The target is the transcriptional regulator WhiB from Actinomycetota.

Target sequence: MAALPDDSWEHKAACRGPQSQVFFPPPRFERKDEKLSREGRAKAICGQCSVIKDCLSYALDIREPHGIWGGANEAERRQVLLTRDIQAAS

Starting minibinder: SRELRRRLREAAEEAERLARKYGYHMAAMPIGFYLSILEEPPSPEEMRELLRRARSSRRRILAVAARRARQ

Modelled complex:
């Protein structure tokens, strides 16, 4: 098998559209209500994305700390990784 | 500011090279991608934060590549 993974899903991602800015926190302070509104818009877009599972899998694999990936925010992804790490240690 | 911008460009190019080499193109979070999502030009403080994020992404991409090479 080639060392390079299949990346064909990337150009199908709905998040590459004109509202891509909603997927990442600004590099500045963000109020809680601003964060919830931004994340809600991003998750709605992810809900329409045909490659949502590939996007989430990628973010978990590289342990991406910022932004909405595959419909999951930073805390949600941290929880998934924690659960996986605990199970692996068992 | 010009030095920070140079560092950002270099970090973005490095992350993109690594992402192409190891196949994580879409979500390789180089500085170029972060800059494209900002509505206004970043301040020096914002550029420093973006640089931190780019360096963190580079480390994670390399860690994933190392794990997969051991499989």
């Amino acid at each position: 098998m080639a060392a390079l993974p299949d990346d064909s899903w990337e150009h199908k991602a709905a998040c590459r559209g004109p509202q891509s800015q909603v997927f990442f926190p600004p590099p500045r302070f963000e109020r809680k209500d601003e964060k919830l509104s931004r994340e809600g818009r991003a998750k709605a877009i992810c809900g329409q994305c045909s490659v949502i599972k590939d996007c989430l899998s990628y973010a978990l694999d590289i342990r991406e700390p910022h932004g909405i990936w595959g419909g999951a925010n930073e805390a949600e992804r941290r929880q998934v990784l924690l659960t996986r790490d605990i199970q692996a240690a068992s | 500011s010009r030095e920070l911008r140079r560092r950002l460009r270099e970090a973005a190019e490095e992350a993109e090279r690594l992402a192409r080499k190891y196949g994580y193109h879409m979500a390789a979070m180089p500085i170029g991608f972060y800059l494209s999502i900002l509505e206004e030009p970043p301040s020096p403080e914002e550029m420093r934060e973006l640089l931190r994020r780019a360096r963190s992404s580079r480390r994670r991409i390399l860690a994933v590549a190392a794990r997969r090479a051991r499989q």

All structures and outcomes here are computed, with each effect inferred by comparing predicted interfaces rather than measured.

## Step 1: L38A and L50M

Judged against the baseline (the best design so far, here the starting one), the L38A and L50M variant's predicted hold on the target is looser. The changes shorten a leucine in binder helix 2 and make one in helix 3 more flexible. Neither design settles into a reliable pose, so contacts cannot explain the result.

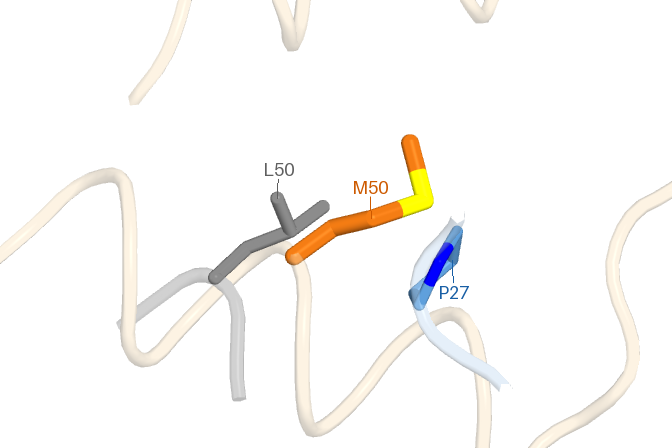
L50M near target P27, with the old side chain gray, the new one orange and target residues blue. In every panel, a dashed line is a polar contact in that particular model; some don't hold up in repeat predictions, and the text doesn't count them.

## Step 2: L50F and R67L

Together, L50F and R67L are predicted to weaken the interaction. Binder helix 3 gains an aromatic ring and loses a positive charge, and its placement stays uncertain.

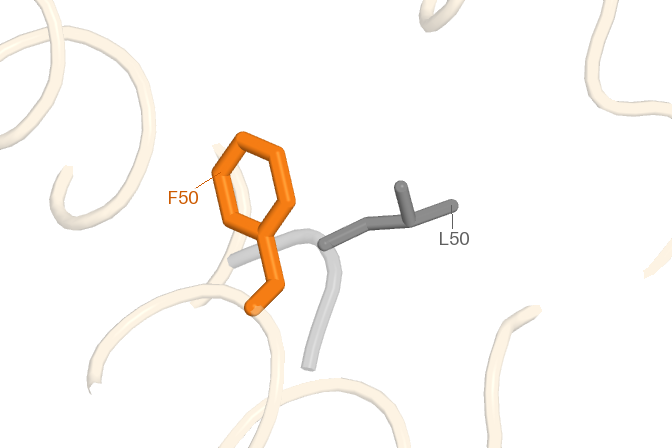
L50F, with no target residue close enough to draw.

## Step 3: M29E and L50R

Relative to the baseline, M29E with L50R makes a poorer predicted binder. Both replace hydrophobic side chains with charges, in helices 2 and 3. Burying a charge is costly, but no dependable pose shows whether that happens here.

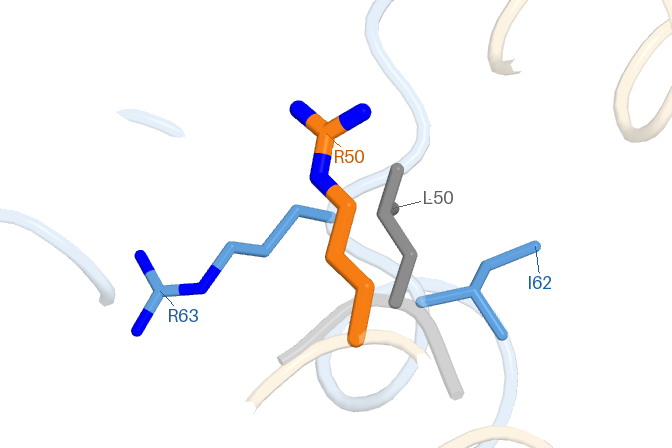
L50R with target I62 and R63.

## Step 4: A27K and L38Y

With A27K and L38Y, the modelled grip is looser. Binder helix 2 takes on a long, charged lysine and a bulky tyrosine, and their partners remain unresolved.

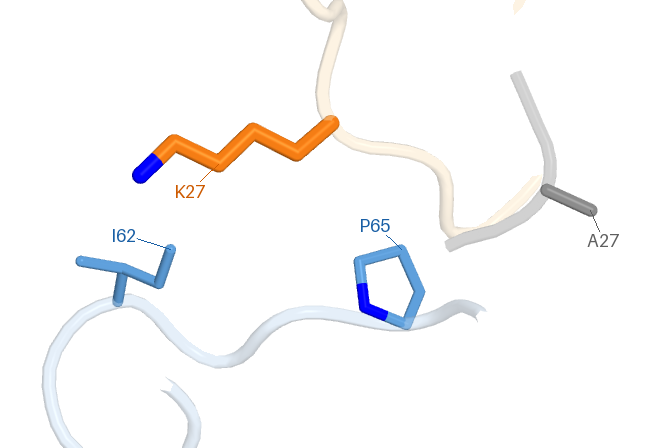
A27K with target I62 and P65.

## Step 5: G23I and I37Y

The computed effect of G23I and I37Y is a weaker interaction. Isoleucine restricts a binder loop that glycine leaves pliable, and tyrosine enlarges a helix 2 side chain. No trustworthy pose points to either as the cause.

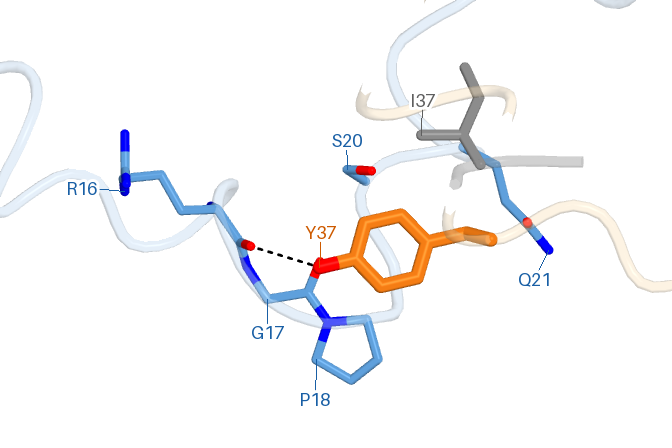
I37Y with target R16, S20 and Q21.

## Step 6: E49R

E49R is expected to make a poorer binder. Since it comes alone, this charge reversal in helix 3 accounts for the drop, though the pose is too uncertain to say why.

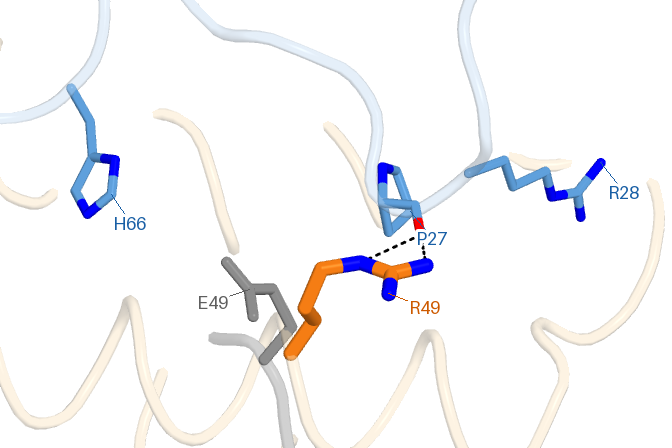
E49R with target P27, R28 and H66.

## Step 7: V64I

The V64I variant's predicted hold is neither firmer nor looser. An extra methylene in binder helix 3 preserves the hydrophobic chemistry and leaves the pose unsettled. The baseline keeps valine.

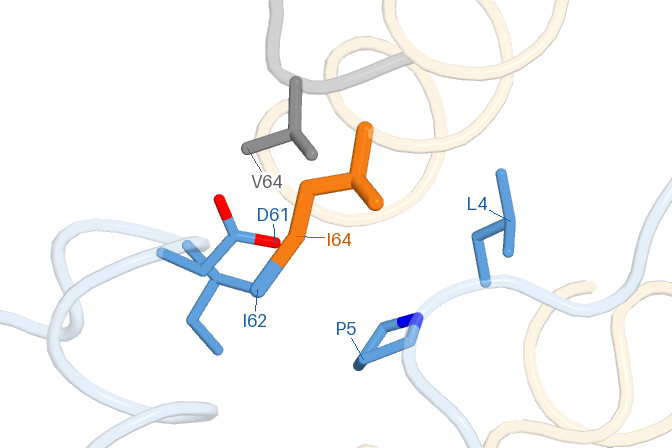
V64I with target L4, P5, D61 and I62.

## Step 8: H25S and E46F

In the model, H25S and E46F weaken the interaction. Binder helix 2 loses an imidazole ring and helix 3 trades an acid for an aromatic group, again without contacts firm enough to interpret.

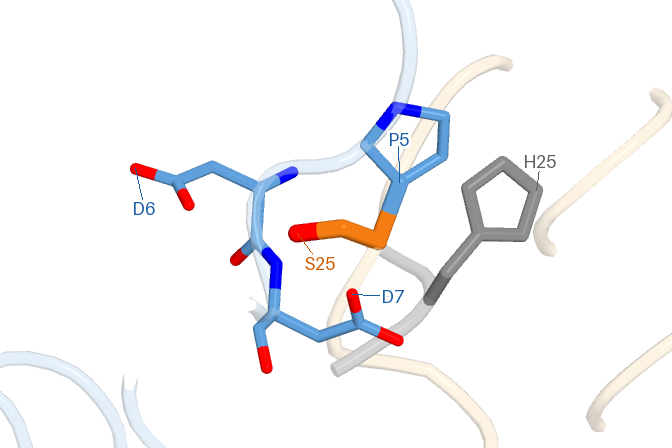
H25S with target P5, D6 and D7.

## Step 9: Y22K and R60A

Y22K with R60A yields a poorer predicted binder. A positive charge replaces a ring in helix 1, while another disappears from helix 3. The docking remains ambiguous.

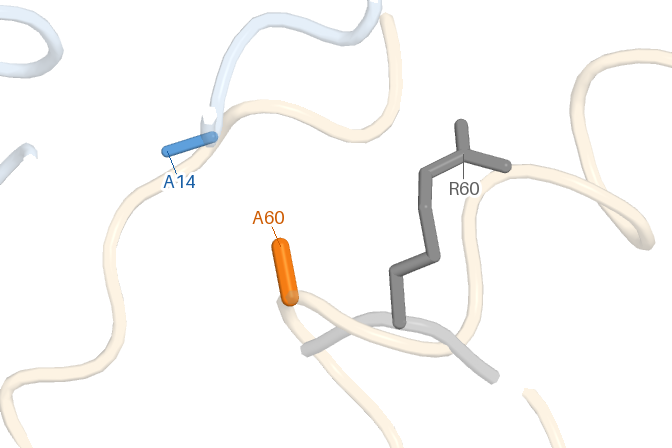
R60A with target A14.

## Step 10: E46M and R60Y

Against the baseline, E46M and R60Y loosen the computed hold. Both swap charges in binder helix 3 for larger nonpolar surfaces, yet no clear binding arrangement emerges.

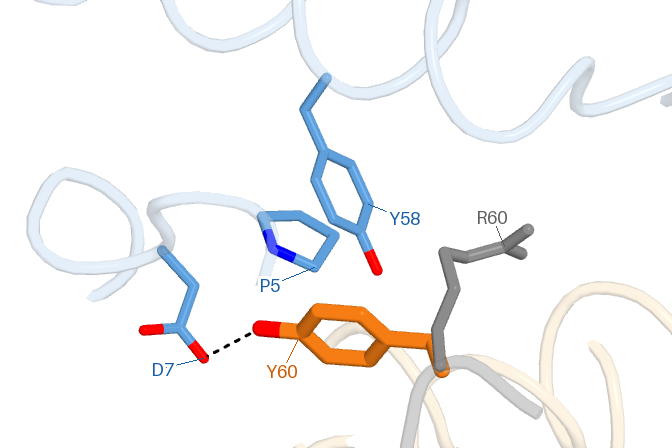
R60Y with target P5, D7 and Y58.

## Step 11: Y22L and I37M

Y22L and I37M are predicted to strengthen the interaction, and both enter the baseline. A credible pose now appears, with binder M37 in helix 2 resting against target P27. Binder L22, in helix 1, makes no consistent target contact.

Flexible, unbranched methionine may fit the proline ring better than isoleucine does. Leucine could also help indirectly through the binder's fold, so the credit stays with the pair.

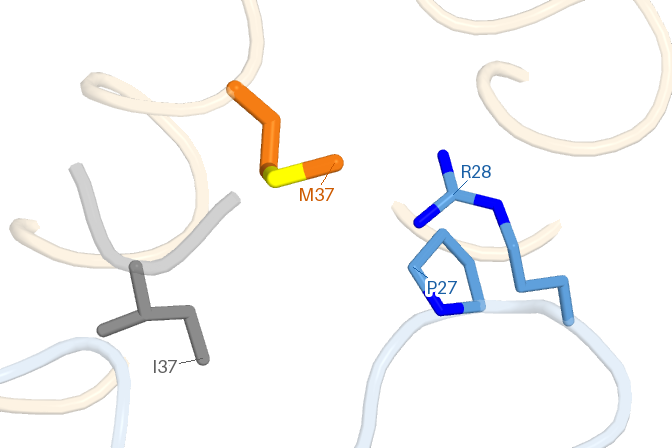
I37M with target P27 and R28.

## Step 12: G23A and M26I

Relative to the new baseline, G23A with M26I makes a far poorer predicted binder, and the pose becomes unreliable. Binder G23 sits in a loop without a regular target partner, whereas M26 in helix 2 nestles among target W9, E10, A13, Y58 and W69.

Shorter, branched isoleucine may fit this aromatic-rich site badly. Alternatively, alanine may strain a turn that needs glycine.

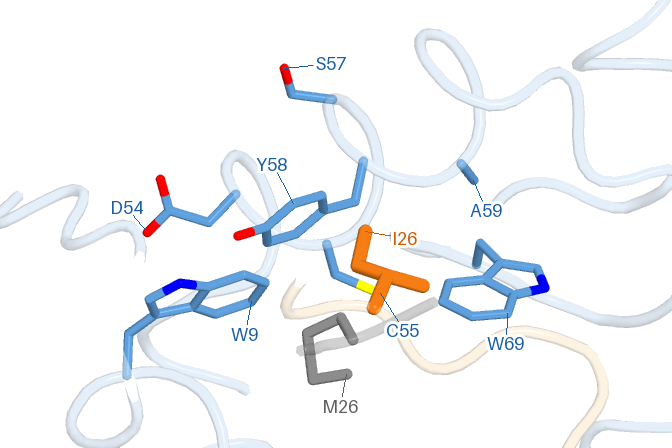
M26I with target W9, Y58 and W69.

## Step 13: E46P

With E46P, the modelled hold is much looser. Binder E46, in helix 3, lies against target P27 and R28 and forms a salt bridge with the arginine. The variant has no dependable pose. Proline removes the charge and may also distort the helix, and either could contribute.

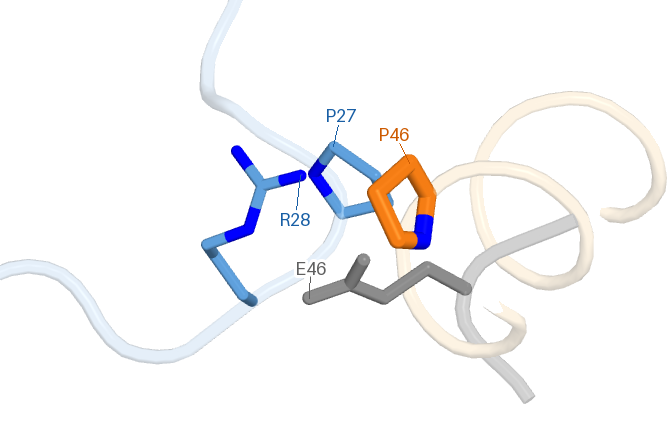
E46P with target P27 and R28.

## Step 14: E40R and R60E

The charge reversals E40R and R60E weaken the predicted interaction and leave the pose in doubt. In the baseline, binder loop residue E40 has no stable target contact, while R60 in helix 3 leans on target P65. A glutamate there might be repelled by neighboring target E64, but the effect of E40R cannot be separated out.

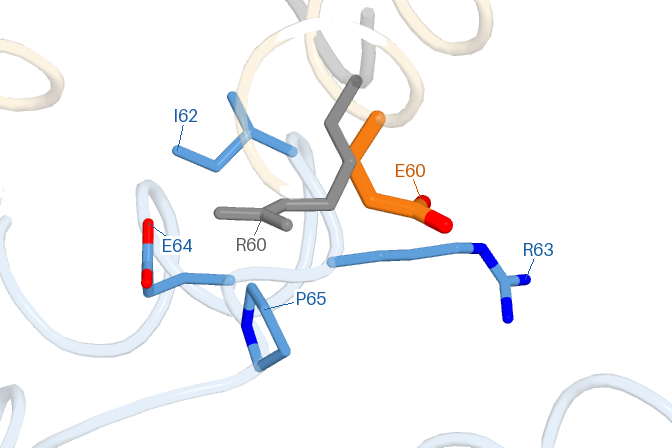
R60E with target I62, R63, E64 and P65.

## Step 15: F33Y

F33Y makes a roughly equivalent binder in the prediction. Either ring, projecting from helix 2, meets target Q21 and F24. The hydroxyl finds no new partner, which may explain the tie, and the baseline retains phenylalanine.

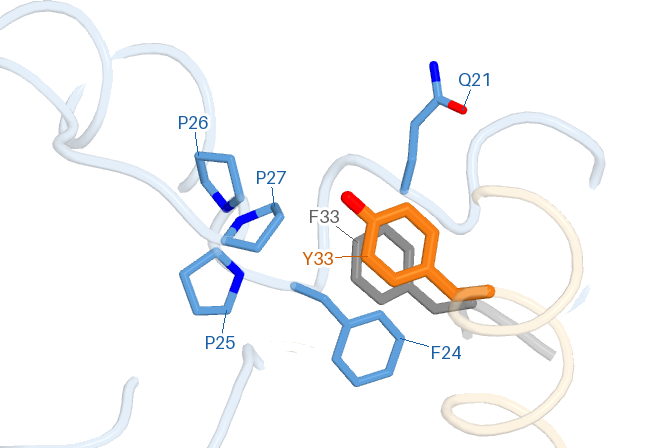
F33Y with target Q21, F24 and P25.

## Step 16: P42I

The P42I variant's computed hold is firmer, and it becomes the baseline. The binder's loop proline has no lasting target contact, and isoleucine only grazes target R28. Elsewhere, binder F33 gains contact with target P25. With so little direct contact, the benefit may come from a freer loop letting the binder seat better.

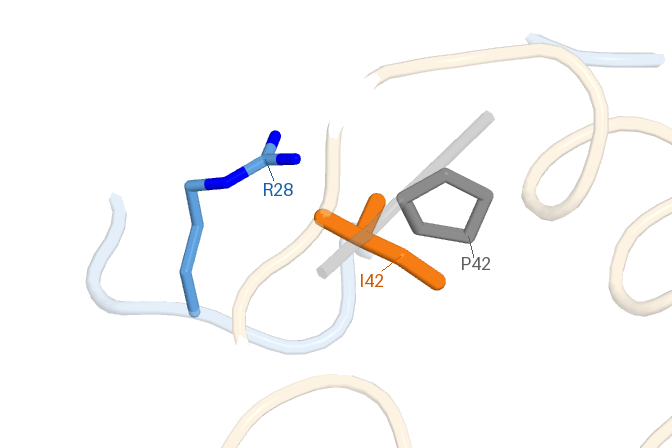
P42I with target R28.

## Step 17: Y24Q and S36E

Y24Q and S36E strengthen the modelled interaction, and both carry forward. Binder loop position 24 just brushes target E10 and Y58 before and after. In helix 2, S36 has no persistent partner, but E36 hydrogen bonds to target S20 and Q21. Glutamate's longer reach toward these polar residues is a plausible explanation, though it is not tested alone.

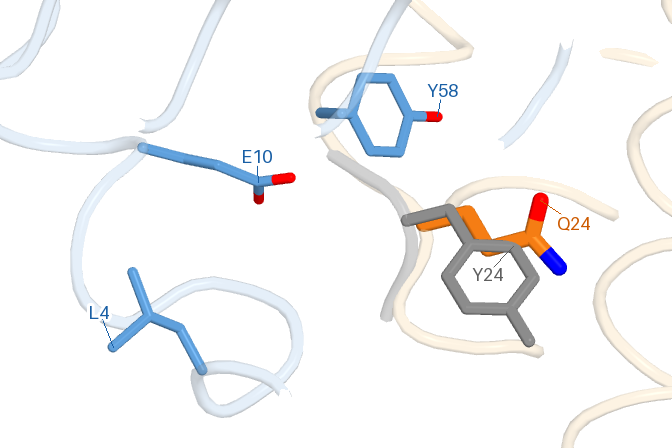
Y24Q with target L4, E10 and Y58.

## Step 18: A27S and A63R

A27S with A63R makes a better predicted binder, and both are kept. In helix 2, binder A27 already hydrogen bonds to target Y58 through its backbone; serine preserves that bond and adds one from its hydroxyl. Position 63 in helix 3 has no regular target contact as either residue.

Elsewhere, the backbones of binder H25 and M26 gain hydrogen bonds to target D7, and binder R67 gains one to the backbone of target D61. Binder M29 loses contact with target F24. This suggests a small shift in seating, which either change could promote.

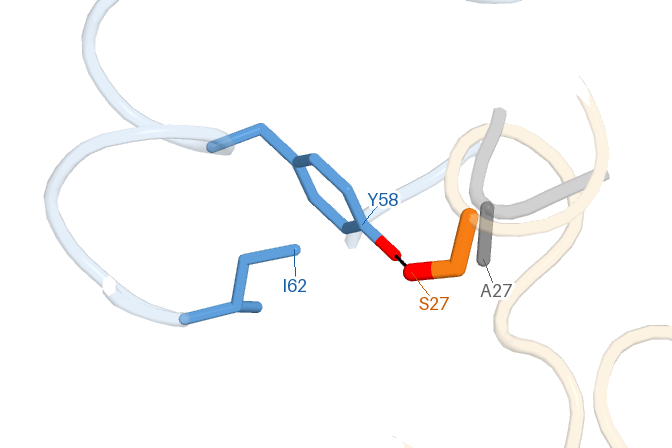
A27S with target Y58 and I62.

## What the target wants

The best design comes from step 18 and carries Y22L, Y24Q, A27S, S36E, I37M, P42I and A63R. It has a confidently modelled interface and is predicted to bind far better than the start.

Final sequence: SRELRRRLREAAEEAERLARKLGQHMSAMPIGFYLEMLEEPISPEEMRELLRRARSSRRRILRVAARRARQ

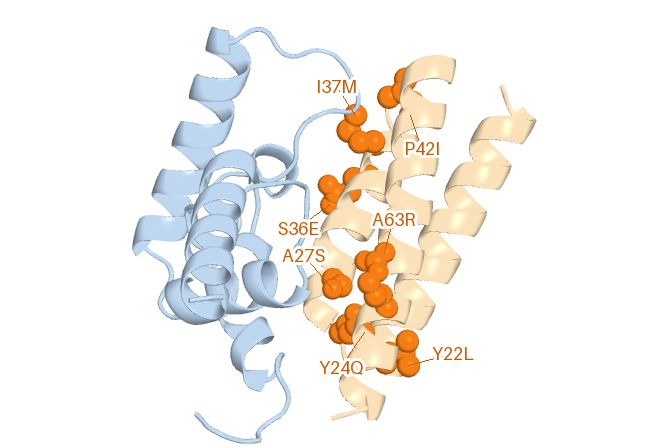
The final complex, with the target pale blue, the binder pale orange and side chains that differ from the start as orange spheres.

The predictions favor a hydrophobic face on binder helix 2. M26 fits among target W9, Y58 and W69, M29 meets target C15 and R16, and P30 covers target F24 and W69. An aromatic ring at binder position 33 lies against target Q21, F24 and P25. Binder M37, E46, E49 and L50 surround target P27, with E46 also touching target R28.

Around this core, the models favor polar groups with matching partners. The backbones of binder H25 and M26 bond to target D7, and the small hydroxyl side chain of S27 bonds to target Y58. Binder E36 and E40 reach target S20 and Q21, respectively. On helix 3, binder R53 bonds to the backbone of target P25 and P26, while R60 and R67 form salt bridges with target E64 and D61. Binder R60 and V64 also rest on target I62.

The clearest changes to avoid, according to the predictions, are proline at binder position 46 and arginine at 49. G23A with M26I is also strongly disfavored, and every replacement of binder L50 or R60 fares worse, though always alongside another change. V64I and F33Y offer no expected gain, while the modelled benefit of P42I shows that a loop residue at the edge of the interface can still matter.